Student: The target is a transposase IS111A/IS1328/IS1533 N-terminal domain-containing protein from Pseudonocardia.

Target sequence: MVDVATHAGERTFEVVAWLSERHLVLYVPEIEAATTAAAMPDAEDAARSLIVDLTGLDPAAVRCEIRLGRARGGLGGPPLPAV

Starting nanobody, numbered sequentially: QVQLAETGGGLVQPGGARTLSCAASESILRFLFMGWYRQAPGKPRELVAEISSDGSTEYGDSLKGRFTISRDNAANTVNLQMNNLAPEDTALYYCNAMRVRNFVVRNYWGQGTQVTVSS

Predicted complex (target, then binder):
Amino acid sequence: MVDVATHAGERTFEVVAWLSERHLVLYVPEIEAATTAAAMPDAEDAARSLIVDLTGLDPAAVRCEIRLGRARGGLGGPPLPAV
Amino acid sequence: QVQLAETGGGLVQPGGARTLSCAASESILRFLFMGWYRQAPGKPRELVAEISSDGSTEYGDSLKGRFTISRDNAANTVNLQMNNLAPEDTALYYCNAMRVRNFVVRNYWGQGTQVTVSS
Repeated sequence: MVDVATHAGERTFEVVAWLSERHLVLYVPEIEAATTAAAMPDAEDAARSLIVDLTGLDPAAVRCEIRLGRARGGLGGPPLPAV
Repeated sequence: QVQLAETGGGLVQPGGARTLSCAASESILRFLFMGWYRQAPGKPRELVAEISSDGSTEYGDSLKGRFTISRDNAANTVNLQMNNLAPEDTALYYCNAMRVRNFVVRNYWGQGTQVTVSS
């Protein structure tokens, strides 16, 4: 089977995934945004939804390349406000 | 730079209700989490409610059932509906937003809005 529509016009987004306490975090550097998913089987759909919401692209045109990684800085809760 | 503006604080009677609103200077869809924290005098800051960019929510342990967090994408706000308020809910309420940008976690805070529950 040749799926020309899947290859033609597709936009590929890198997705960086990591676990943080209670969340699988999915960061998409190209759009400077991140979301969460319950587990890795849900990750591609969650990342695609974020990308579609922010870019307006056709969901069928979005391809995600998910890799393990992390961002710098902790997700362990915001610091207390001053005073 | 991201700015967060809280509204909706003030004096309220016990048993009353109030909605806090947090307006963001950027699309709220870009934040991994947005939420509300509170701090009463002499007490540590505590989570009230948190909503992720995918719409999932989390609440502080003692606050479930009375408070509801929601997003309004059209208004670009995150709202906290507080019901059946009691004096122990008196606190300074802060909006918080967290995003990842250029592989760095960034946190943003509003100035806080005071909610005072008195009889």

Tutor: All the structures and outcomes here are computed predictions, with no experimental measurement behind them.

Student: What happens with R30P and L32N in the binder's CDR1?

Tutor: That mutant is computed to be strongly unfavorable. In the starting template, Arg30 hydrogen-bonds to the backbone of target Ile31 and lies against target Leu54, while Leu32 rests on the target's Val25, Ala34, Thr35 and Leu75. Proline cannot donate that bond, and asparagine probably suits the largely nonpolar patch poorly, but the mutant has no reliable pose to inspect.

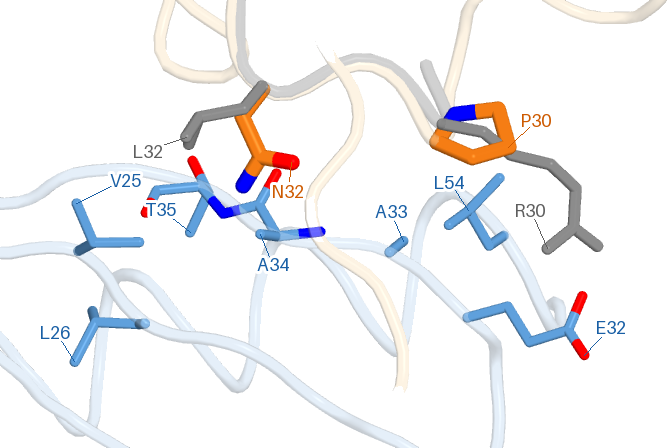
L32N and R30P, laid onto the template's pose near target Val25, Ala34 and Leu54, with old side chains gray, new ones orange and target residues blue. Dashes in these pictures mark polar contacts in a single prediction; the description keeps to bonds found in a majority of the models.

Student: And D54N in CDR2 with F103I in CDR3?

Tutor: Also computed to be very unfavorable, with no convincing placement. Binder Asp54 hydrogen-bonds to target Thr36. Phe103 lies against target Tyr27 and Pro29, and its backbone bonds to Tyr27 and Arg72. Isoleucine may be a poor substitute for the flat ring, though either change could be responsible.

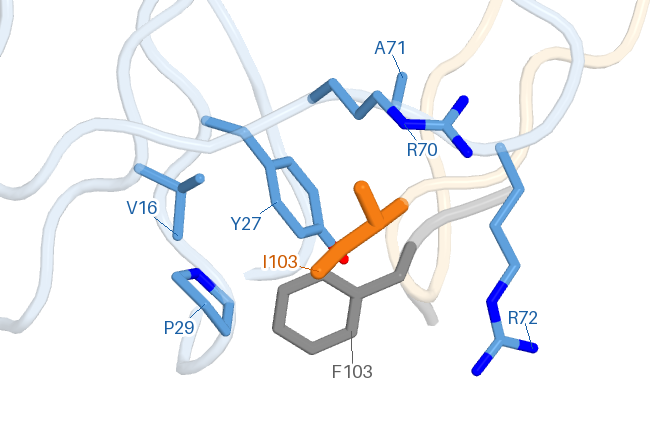
F103I beside target Tyr27, Pro29 and Arg72.

Student: How about R30I with the CDR3 change N96V?

Tutor: The pair is computed to be unfavorable, and its pose is uncertain. Isoleucine keeps a greasy surface to offer target Leu54 but has no side-chain donor for target Ile31. Valine also alters a position that touches target Pro78, so the cause stays open.

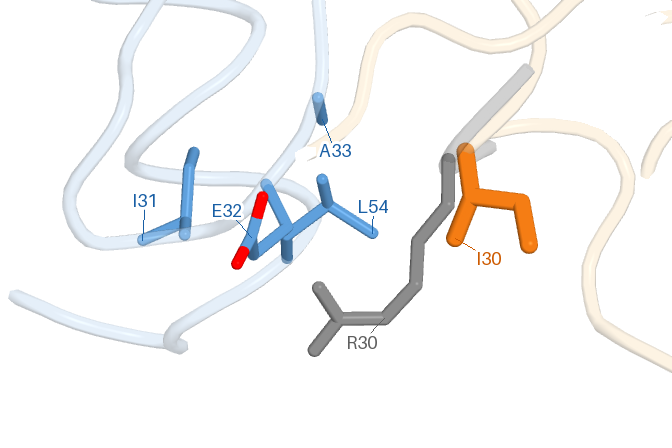
R30I near target Ile31 and Leu54.

Student: What do S53L and D54A do in CDR2?

Tutor: They are computed to be favorable, and this mutant becomes the template. Ser53 gives up hydrogen bonds to target Ala34 and Thr35, and Asp54 its bond to Thr36; the replacements only graze that region. Binder Val100 gains contact with Ala34 while Leu32 loses Thr35. Removing a charge may make the loop easier to bury, but the contacts don't really explain the gain.

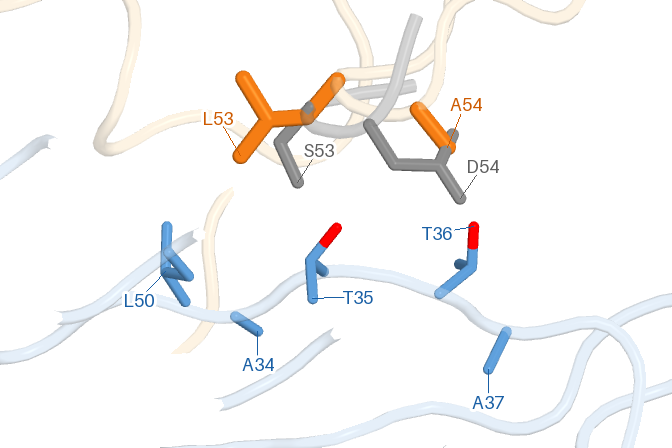
S53L and D54A near target Ala34, Thr35, Thr36 and Leu50.

Student: Suppose we make A54F and F103M?

Tutor: The computed effect is sharply unfavorable, leaving no dependable pose. A bulky ring may crowd target Thr35 and Thr36, which binder Ala54 just brushes. Flexible methionine may also fit less well than Phe103 against target Val16, Tyr27 and Pro29.

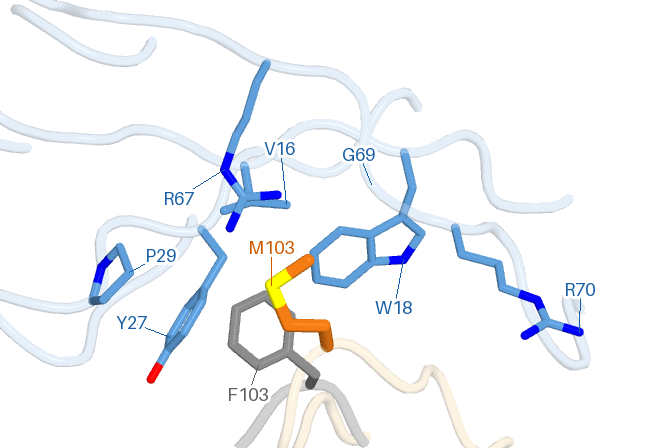
F103M among target Val16, Tyr27 and Pro29.

Student: What about M98E and N107S in CDR3?

Tutor: This is computed to be unfavorable. Met98 leans on target Leu75 and Asn107 skims target Pro78, whereas neither replacement holds a contact. The binder shifts, gaining some packing elsewhere, but its residues 103 and 105 lose their backbone bonds to target Arg72. Glutamate is plausibly a poor partner for a leucine.

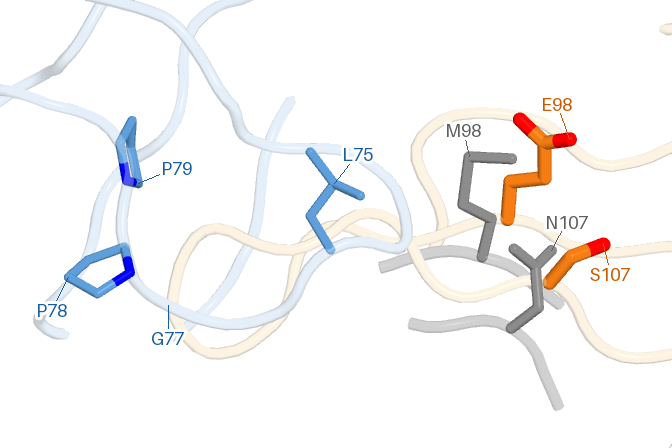
M98E and N107S near target Leu75 and Pro78.

Student: And L29F, F33Y, E50K and N102I together?

Tutor: Those are computed to be highly unfavorable, and no trustworthy pose emerges. In the template, Leu29 touches target Asp53 and Leu54, Phe33 touches target His23, and Asn102 bonds through its backbone to target Tyr27. Binder Glu50 has no lasting contact. With sizes, polarity and charge all changing, none can be singled out.

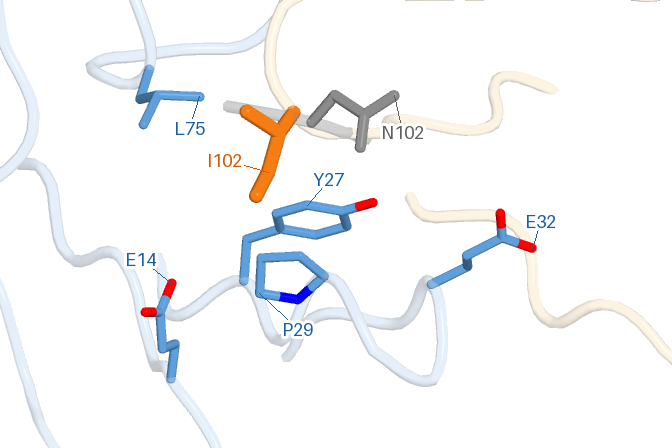
N102I near target Tyr27 and Glu32.

Student: How do F103R and V104I fare?

Tutor: They come out as strongly unfavorable in the computation, without a credible pose. Binder Val104 only grazes target Ala71 and Arg72, so I suspect Arg103 more. It trades the ring on target Tyr27 and Pro29 for a positive charge near target arginines.

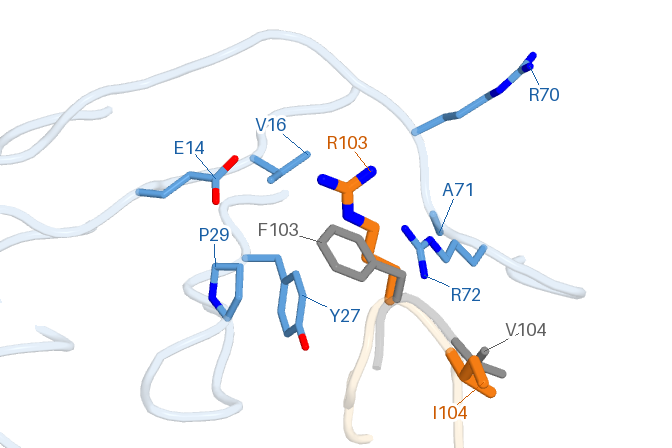
F103R and V104I near target Tyr27, Pro29, Arg70 and Arg72.

Student: What follows from L29T, R30T, L32V and N107Y?

Tutor: A large unfavorable effect is computed. Both threonines lose touch with the target, giving up its Ile31, Asp53 and Leu54, perhaps because they are too short. Val32 still meets target Ala34, and Tyr107 merely brushes target Gly76 and Gly77. New polar bonds to target Arg22 and His23 apparently don't compensate, and binder Arg99 loses its bond to target Glu32.

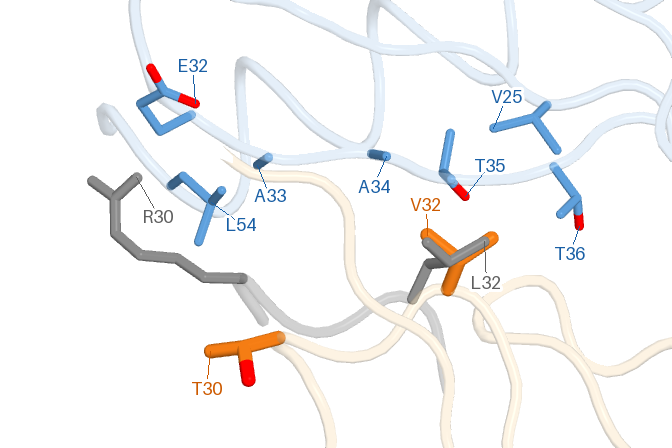
L32V and R30T near target Ala34 and Leu54.

Student: And V100T combined with F103R?

Tutor: That too is computed to be very unfavorable, with no settled pose. Binder Val100 sits against the target's Trp18, Tyr27 and Ala34. Threonine has a similar shape but brings a hydroxyl to that nonpolar surface. Since Arg103 comes along, its own cost is unclear.

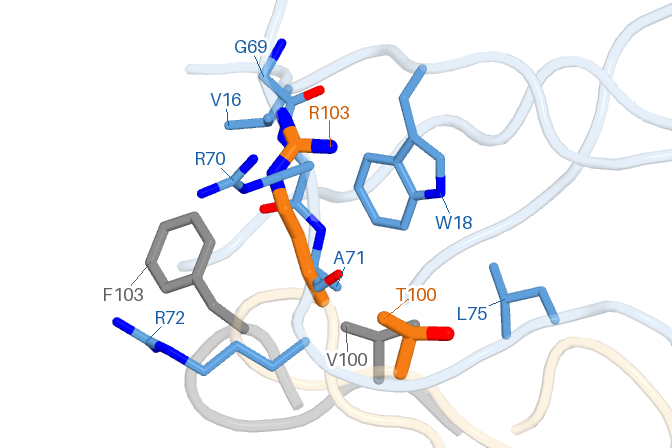
F103R and V100T, laid onto the template's pose near target Trp18, Arg70 and Arg72.

Student: What about V104E and R106H in CDR3?

Tutor: This mutant is computed to be favorable and becomes the template. Glu104 skims target Ala71 and Arg72 as valine does, and binder residue 106 has no persistent contact either way. Binder Leu32 regains target Thr35. The contacts explain little, though a more negative loop may suit the target's nearby arginines.

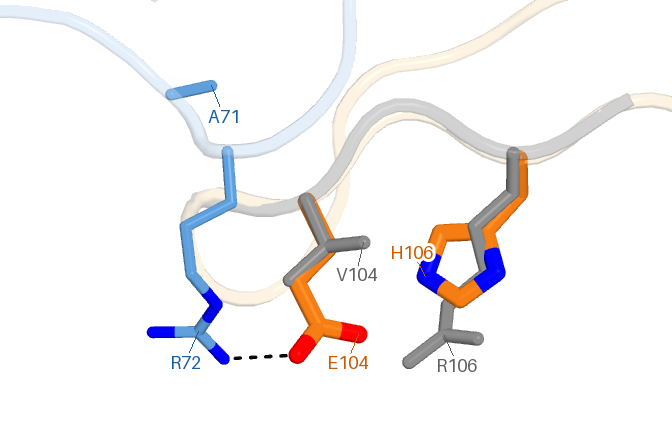
V104E and R106H with target Ala71 and Arg72.

Student: What if we make L29G and R30G?

Tutor: The computed result is heavily unfavorable. Without side chains, these positions lose the packing on target Asp53 and Leu54 and the bond to target Ile31. The pose moves, adding some contacts, but binder Arg99 loses its bond to target Glu32. Glycines may also loosen CDR1.

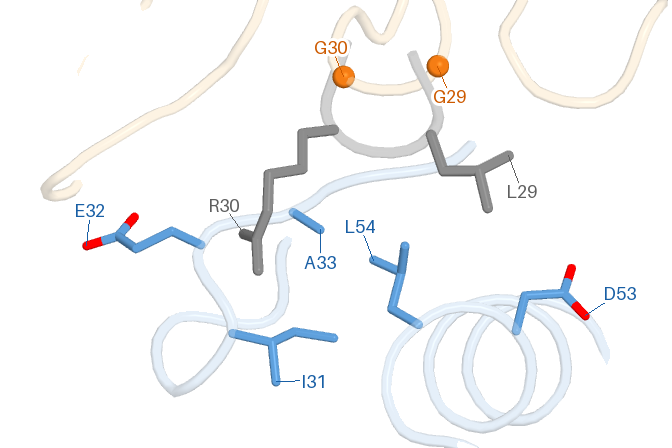
R30G and L29G near target Ile31, Asp53 and Leu54.

Student: How about F31L, L53T, F103Y and V105D?

Tutor: Together they are computed to be favorable, giving a new template with a shifted pose. Thr53 hydrogen-bonds to the backbone of target Ala34 and nestles against Thr35, where leucine scarcely touches. Tyr103 keeps the ring on target Tyr27 and Pro29, also packs against Ala71 and Arg72, and switches a backbone bond from Arg72 to Arg70. Asp105 exchanges valine's contacts with target Arg72, Gly73 and Leu75 for a salt bridge to Arg70. Binder residue 31 stays out of steady contact. The credit can't be divided.

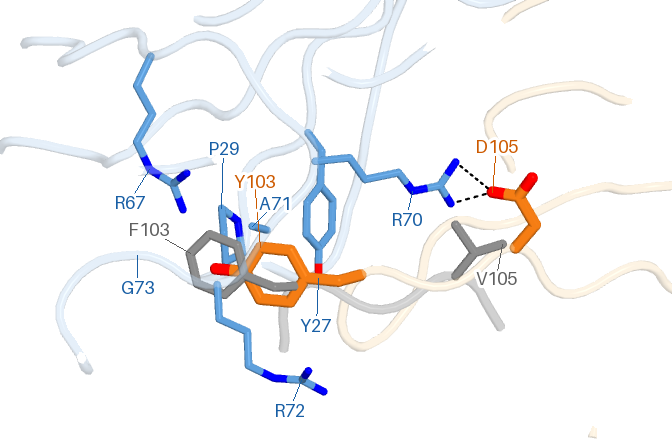
F103Y and V105D near target Tyr27, Pro29, Arg70 and Arg72.

Student: And T53S, A54D, Y103R and D105V?

Tutor: That set is computed to be strongly unfavorable, and its placement is unreliable. Three changes restore starting residues, so Arg103 is suspect again. It removes the ring, while Val105 removes the negative partner of target Arg70.

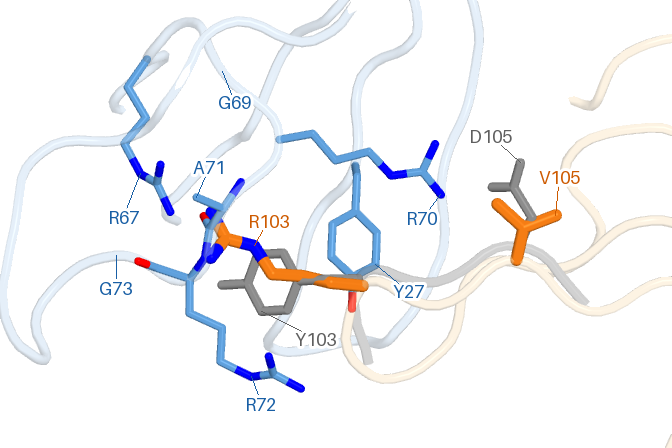
Y103R and D105V, laid onto the template's pose near target Tyr27, Arg70 and Arg72.

Student: What do L32D and F33Y do in CDR1?

Tutor: Their computed effect is markedly unfavorable, with no clear pose. Aspartate would put a charge where leucine covers target Val25, Ala34 and Thr35, which is probably costly. Tyrosine adds a hydroxyl to the ring against target His23 and Thr36, and may contribute too.

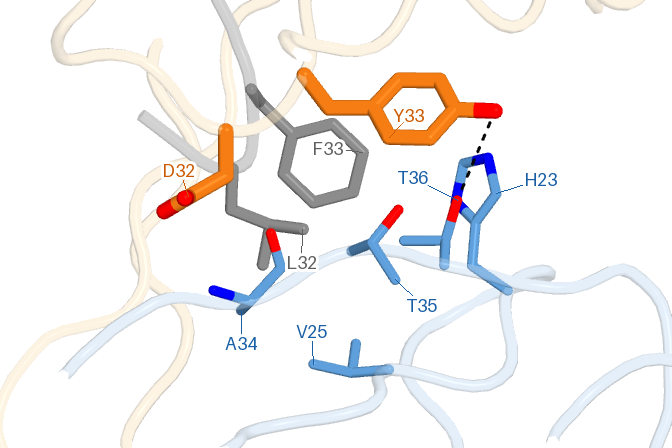
L32D and F33Y near target His23, Val25, Ala34 and Thr36.

Student: And S56I in CDR2 with V100T?

Tutor: It is computed to be very unfavorable. Ile56 gains packing on target Thr36 and Ala37, where serine makes only glancing contact. But Thr100 keeps just target Tyr27, losing Trp18 and Ala34, and binder Asn102 loses its bonds to target Glu32 and Arg72. That suggests position 100 needs a nonpolar side chain, though V100T never appears alone.

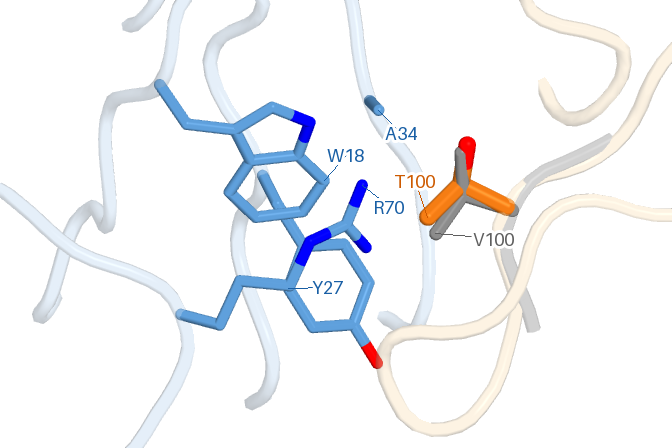
V100T near target Trp18, Tyr27 and Ala34.

Student: Which design comes out best overall?

Tutor: The template carrying F31L, S53T, D54A, F103Y, V104E, V105D and R106H. It is computed to be far more favorable than the start, with a confidently predicted interface.

Its sequence: QVQLAETGGGLVQPGGARTLSCAASESILRLLFMGWYRQAPGKPRELVAEISTAGSTEYGDSLKGRFTISRDNAANTVNLQMNNLAPEDTALYYCNAMRVRNYEDHNYWGQGTQVTVSS

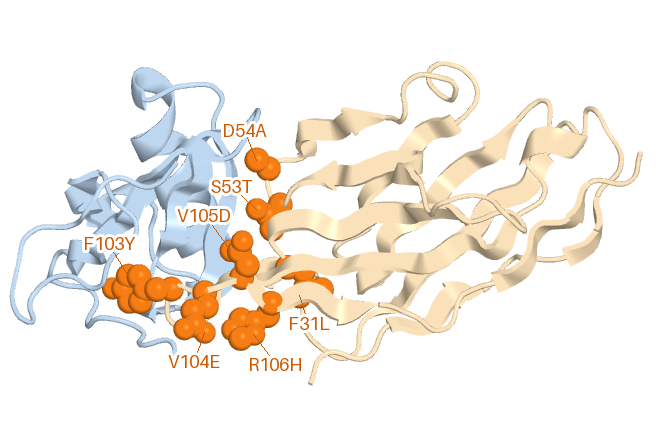
The whole final complex, with the target pale blue, the binder pale orange and side chains that differ from the start as orange spheres.

Student: So what does this target want from a binder?

Tutor: The predictions favor nonpolar side chains on its strands: binder Leu32 on Val25 and Ala34, Phe33 on His23 and Thr36, and Val100 on Trp18 and Tyr27. They favor an aromatic ring at binder position 103 against target Tyr27 and Pro29, with acidic residues at 104 and 105 near the target's Arg70 and Arg72. Binder Leu29 and Arg30 should keep their reach to target Leu54 and Ile31.

Polar links complete the predicted interface: binder Ser52 to target Thr36, Thr53 to Ala34, Glu58 to Arg22, and Arg99 and Asn102 to Glu32. The predictions argue against shortening binder residues 29 and 30, making 32 or 100 polar, or losing the ring at 103, although each lesson comes from changes made in combination.